# Reshaping a minibinder for Klebsiella LexA

The target was LexA, the SOS-response repressor and protease from Klebsiella.

Target sequence: MMKLTLRQQEVLNLLIDYQRKHGFPPTTYELTGMLGCRSPNAAATHLKALERKGAITITRGVSRGISITPSVSRKELVVNLNSIVKVKLNEVSLSHLEKQHEENRIRYPGIFGEFVPLATDENGYSSMTLWRLMSDLGQLCYCGGEVPFELKLILEDE

Starting minibinder: SRQRRLARLIRIARQKNRILTDEEAREFVELLRELGYSSDEIRHIASFAAGNPNNAELIERFIDQ

In silico complex, binder last:
Amino acid sequence: MMKLTLRQQEVLNLLIDYQRKHGFPPTTYELTGMLGCRSPNAAATHLKALERKGAITITRGVSRGISITPSVSRKELVVNLNSIVKVKLNEVSLSHLEKQHEENRIRYPGIFGEFVPLATDENGYSSMTLWRLMSDLGQLCYCGGEVPFELKLILEDE
Amino acid sequence: SRQRRLARLIRIARQKNRILTDEEAREFVELLRELGYSSDEIRHIASFAAGNPNNAELIERFIDQ
């Protein structure tokens, strides 16, 4: 797909968001209102530009004939803090977990035993809740810092 | 011992990612109270030990009793 201008990306995002919310694409008339355009011709021009660049396909003669190219569609996943995530931790993250454990051992004597490293699967991934990931490691995610982990979310069935 | 029971409960919650039963959450709070920790200290311990929001919420309910 050819590179989109900022305006073209904005129009595409509106199409994606509308389809996510309603389960079908907007009509050109509806898009005209969403863009604040004075006529449907302005909206149609934007749609034609997106089609030329491969972001959408327009089916002639169909009132909701806008089809977003599958590689461009946003995926929206519903996750909650109980979701199990798989993470591959780097040395910085592993050191942070040990430090955090030791700080709690010092603060609350006799409560926490020896640090137990997270179990890993055959590919080096550990499982934990999203809540724990954010609570334990979220502070390592800051501007200019090394990325602390590789993350896979386990999708929940609806 | 109290410490051994606490270590087991923390392992269940934090390492095994299992939701505690009501009895286990009550035991967690009771053992910490017996060791002399205040409700605020128990909340702080639980925020690290709980492993998930369900355990944290459940423990909080027994702190407030």

All structures and binding effects described here came from computation, not from measurement.

## Around LexA's R132, H101 and F112

The first variant was R11V+G51Y. The binder's R11 had no stable contact, while G51 made a backbone hydrogen bond to LexA's T129. The predicted verdict was reduced binding. Y51 kept that bond and reached LexA's W131 and R132, but the binder's R14 lost its packing against R132 and its salt bridge to LexA's D136. The ring may have crowded the arginine out.

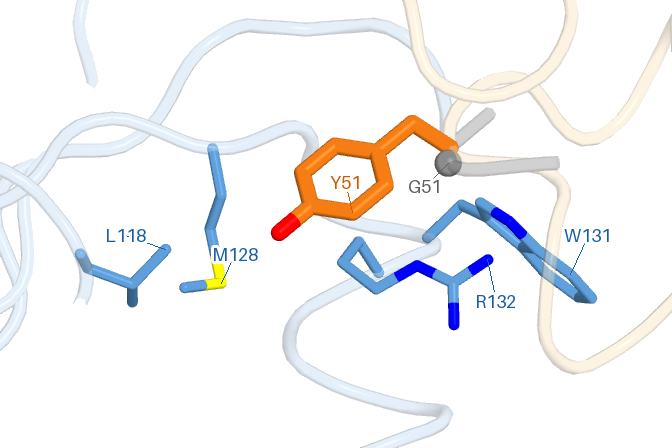
G51Y near LexA's W131 and R132, with the old side chain in gray, the new one in orange and target residues in blue. Dashes in these pictures mark polar contacts in a single prediction; the text counts only contacts that most of the models share.

Next came Q15I+F48Y. Q15 grazed LexA's V116, and F48 lay against its Q100, H101, N104 and F112. The pair strengthened predicted binding and became the current lead. I15 packed against V116, while Y48 kept the old ring's contacts and added a hydrogen bond to H101. Either the greasier side chain or the new hydroxyl could have helped.

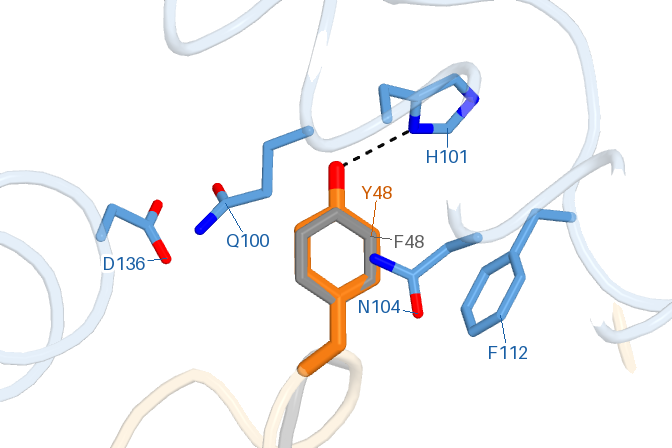
F48Y among LexA's Q100, H101, N104 and F112.

In L35F+I45T+A56E, the outgoing L35 brushed LexA's I111, I45 rested on its Y108 and F112, and A56 on its W131. With these swaps, LexA was expected to find the binder a far looser partner. No reliable bound structure emerged, though putting polar groups against aromatic rings was a plausible cost.

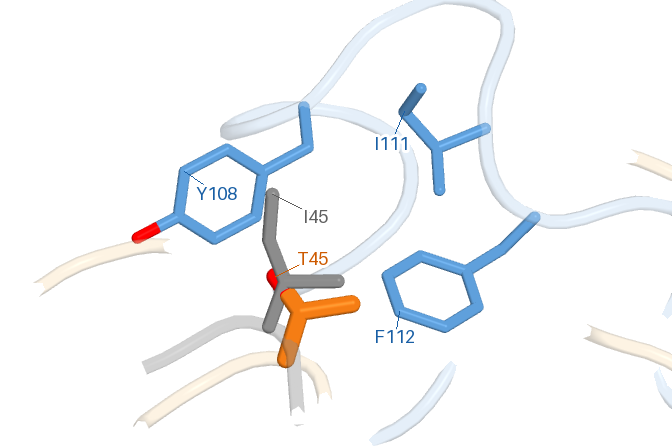
I45T, overlaid on the earlier pose, beside LexA's Y108, I111 and F112.

## LexA's Y108 to F112 loop and the binder's first helix

Q3R+A50L+N54D changed Q3, which touched LexA's G110, along with the unengaged A50 and N54, which skimmed LexA's N82. I'd call it a predicted loser. R3 hydrogen-bonded to the G110 backbone, but contacts with LexA's I111, T129 and L81 were lost elsewhere, perhaps outweighing the gains.

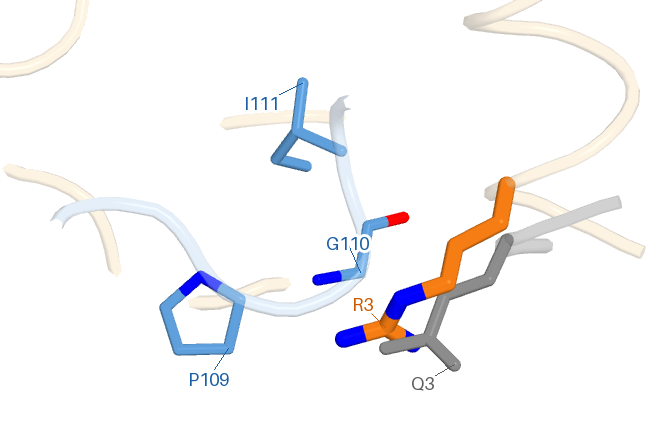
Q3R beside LexA's P109, G110 and I111.

I10M+R14N altered the first helix, where I10 lay on LexA's I111 and F112 and R14 engaged its R132 and D136. Here, modelled binding got much worse. M10 kept both partners, whereas N14 offered just a hydrogen bond to R132. A short, neutral amide cannot form a salt bridge, making R14N the likelier culprit.

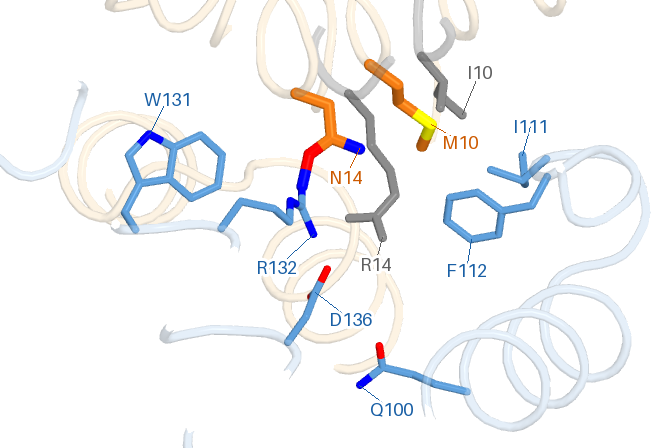
R14N and I10M with LexA's I111, F112, R132 and D136.

Before L32F+Y37R+E41Q, L32 touched LexA's I111, E41 touched its Y108, and Y37 spanned both. Computed binding suffered. F32 held its contact, but R37 lost I111 and Q41 hardly reached Y108. The first helix also rearranged its contacts. Tyrosine probably covered this hydrophobic patch better than charged arginine did.

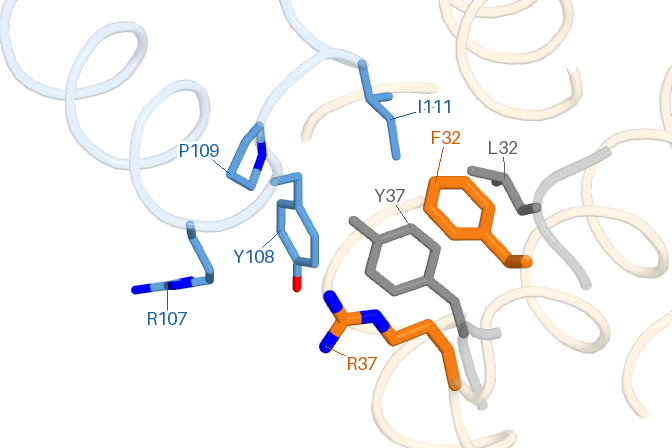
Y37R and L32F near LexA's Y108 and I111.

## LexA's T129 to D136 stretch and the H101 site

N17Y+E41I replaced a loop residue that grazed LexA's I84 and T129, and the glutamate on its Y108. The computed verdict was reduced binding. I41 stayed on Y108, and Y17 packed against LexA's I84, M128, T129 and R132, also hydrogen-bonding to R132. However, the binder's R14 and H44 lost hydrogen bonds, so the new contacts may have displaced more useful ones.

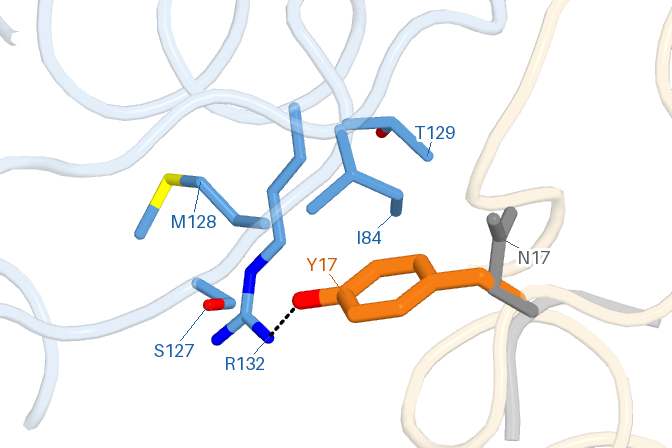
N17Y among LexA's I84, M128, T129 and R132.

R14K+N52W changed the salt-bridging arginine and N52, which lightly touched LexA's N82, T129 and W131. It greatly weakened predicted binding. W52 packed against W131, but the binder shifted and K14 found no lasting partner. Positive charge alone may not replace arginine's reach and flat tip, though the bulky tryptophan could also have driven the shift.

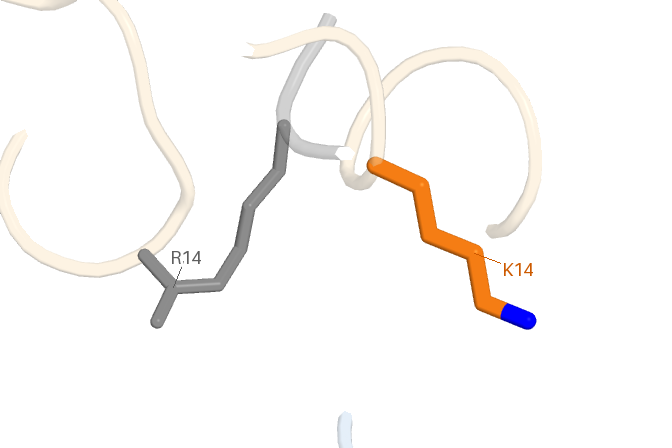
R14K, with the old binder overlaid on the new pose.

Y48F+A50L+A56D removed the hydroxyl bonded to LexA's H101, enlarged the unengaged A50 and charged the alanine on LexA's W131. The result was predicted to be a far looser partner. The H101 bond vanished, D56 left W131 and L50 found no stable contact. Both the missing hydroxyl and an acid beside an aromatic face probably hurt.

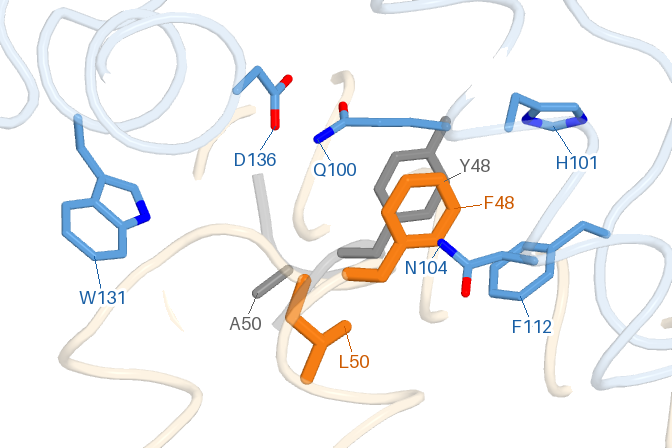
Y48F and A50L with LexA's H101, F112 and W131.

## Packing around LexA's I111 and W131

Q3Y+L6I sat at the start of the first helix, where Q3 touched LexA's G110 and L6 only just reached its I111. I'd call this pair a predicted winner, and it became the current lead. Y3 covered both G110 and I111, and I6 settled against I111. Fuller hydrophobic coverage of the loop likely explained the gain.

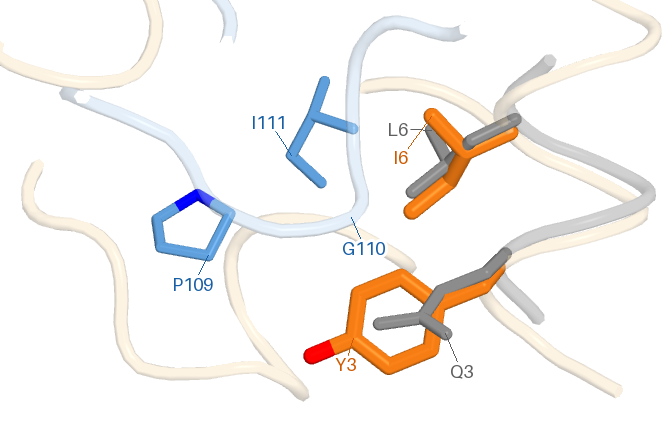
Q3Y and L6I beside LexA's P109, G110 and I111.

A49Y+P53Y put rings where A49 met LexA's F112 and P53 met its L81, N82 and W131. Predicted binding got much worse. Both tyrosines kept those neighbors, while the binder's I15 lost LexA's V116. The contacts did not fully explain so large a drop, though crowding was possible.

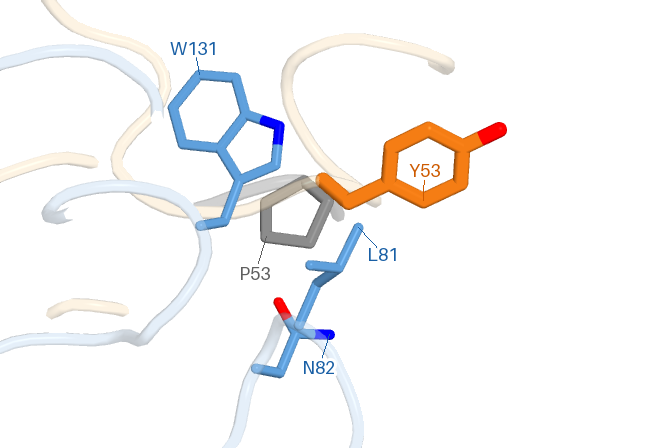
P53Y with LexA's L81, N82 and W131.

I45M+A56Y replaced I45, on LexA's Y108 and F112, and A56, on its W131. Modelled binding was essentially unaffected, so the current lead stayed. Both positions kept their partners and M45 also reached LexA's I111, suggesting some tolerance for other hydrophobic shapes.

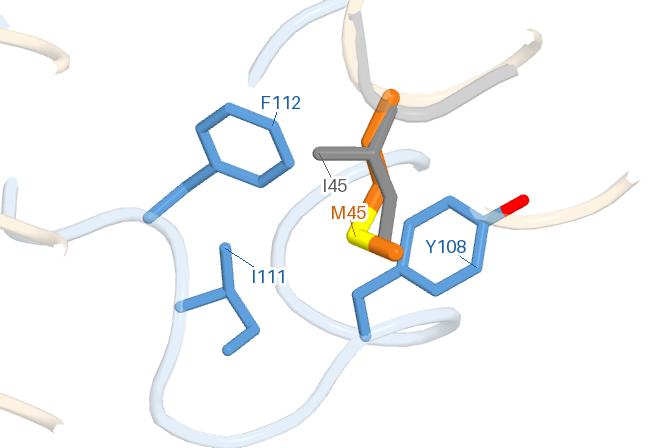
I45M against LexA's Y108, I111 and F112.

N17T+I45M paired that same methionine swap with a change to N17, at the edge of LexA's I84 and T129. The predicted verdict was sharply reduced binding. The binder could not be placed with confidence, leaving no contacts to explain why.

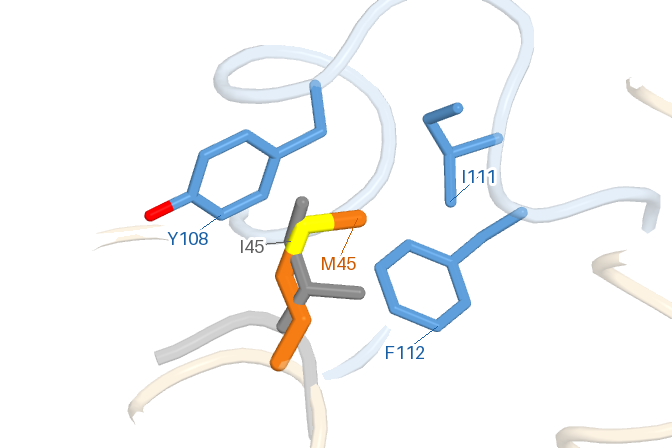
I45M, overlaid on the earlier pose, near LexA's Y108, I111 and F112.

## LexA's L81, N82 and S135

In A7Q+S47Q+P53L, A7 had no stable contact, S47 skimmed LexA's W131 and S135, and P53 rested on its L81, N82 and W131. The trio strengthened computed binding and became the current lead. Q7 hydrogen-bonded to LexA's G110 backbone and touched its F112. Q47 packed against W131 and bonded to S135, while L53 kept L81 and W131 and made a backbone hydrogen bond to N82. The glutamines' longer reach probably helped, but no swap was tested alone.

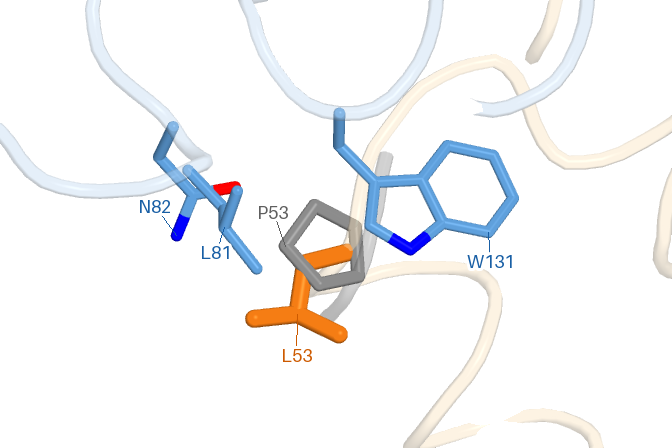
P53L beside LexA's L81, N82 and W131.

N17T+Q47R revisited N17, near LexA's I84 and T129, and replaced the glutamine on its W131 and S135. LexA was expected to find this a roughly unchanged partner, and it was not kept. R47 traded those contacts for a backbone hydrogen bond to LexA's R132, while new packing by the binder's K16 perhaps compensated. N17T and I45M had now each appeared in a neutral variant, so neither clearly explained their joint result.

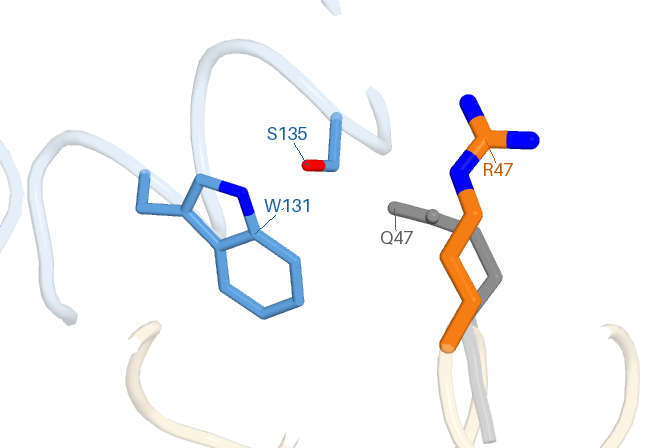
Q47R near LexA's W131 and S135.

A50I+L53F enlarged two residues now resting on LexA's W131, with L53 also contacting its L81 and N82. I'd call it a loser for predicted binding. F53 lost L81, I50 scarcely reached W131, and the binder's Q47 came off that ring. The extra bulk seemed to fit poorly.

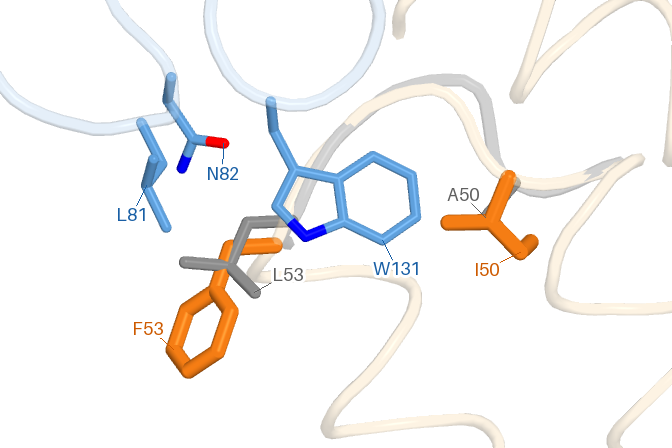
L53F and A50I with LexA's L81, N82 and W131.

## LexA's Q100 to R107 helix

L32Y+Y48K+L53H changed the leucines on LexA's I111 and L81, plus the tyrosine bonded to its H101. Modelled binding got far worse. With no trustworthy complex to inspect, I could only infer that these packing sites disfavored more polar side chains.

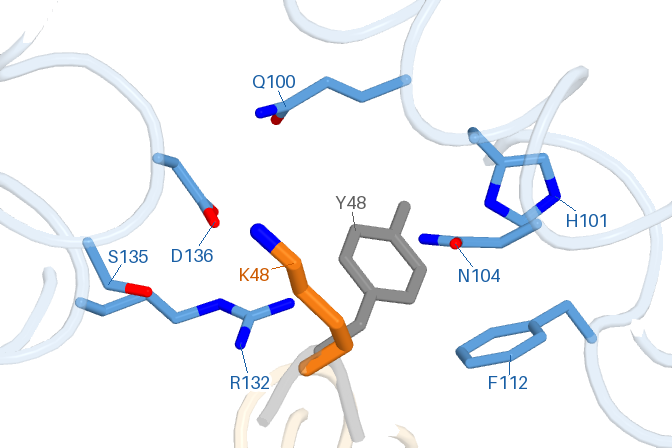
Y48K with LexA's Q100, H101, N104 and F112.

Q7M+H44W+Y48D replaced residues hydrogen-bonded to LexA's G110, Y108 and H101, respectively. Predicted binding suffered badly. Those bonds disappeared, M7 and W44 made only glancing contact, and D48 kept just LexA's N104 and F112. A small acid was probably a poor substitute for the ring, though all three swaps may have contributed.

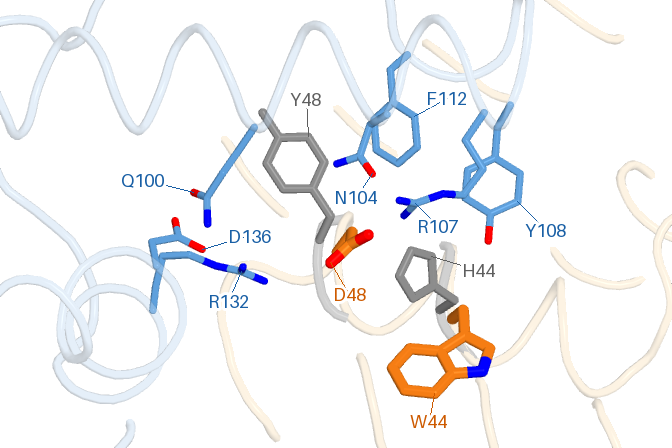
Y48D and H44W near LexA's N104, R107, Y108 and F112.

## The whole interface

The best design combined Q3Y+L6I+A7Q+Q15I+S47Q+F48Y+P53L. It had a confidently modelled interface and was predicted to bind far better than the starting minibinder.

Final sequence: SRYRRIQRLIRIARIKNRILTDEEAREFVELLRELGYSSDEIRHIAQYAAGNLNNAELIERFIDQ

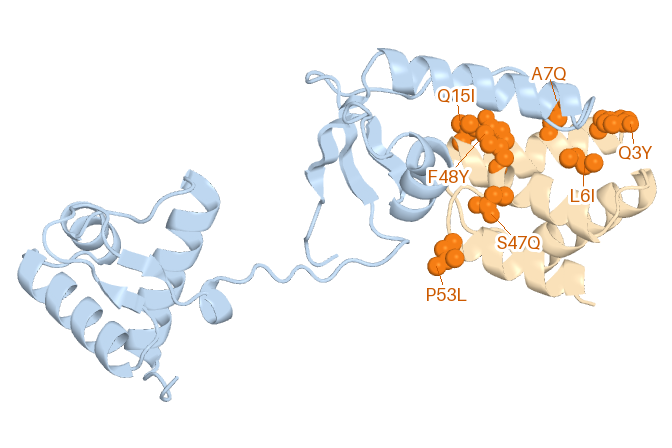
The final complex, with LexA in pale blue, the binder in pale orange and the side chains that differ from the start as orange spheres.

The predictions favored hydrophobic cover for LexA's Y108, I111 and F112, supplied by the binder's Y3, I6, I10, L32, Y37 and I45, with I15 on LexA's V116. They also favored side chains that both packed and hydrogen-bonded: the binder's Q7, H44, Q47 and Y48, paired respectively with LexA's G110 backbone, Y108, S135 and H101. Arginine was preferred at binder position 14, within salt-bridging reach of LexA's D136. Around LexA's T129 and W131, the favored binder had small residues at 50 and 51, leucine at 53 and an uncharged residue at 56.

Because swaps always came in groups, these preferences remain inferences. On that footing, the predictions argued against replacing the binder's R14, putting charge at its positions 37, 48 or 56, making 45 polar, or adding aromatic bulk at 49 and 51 to 53. New contacts were a poor bargain when they came at the expense of the salt bridge or established hydrogen bonds.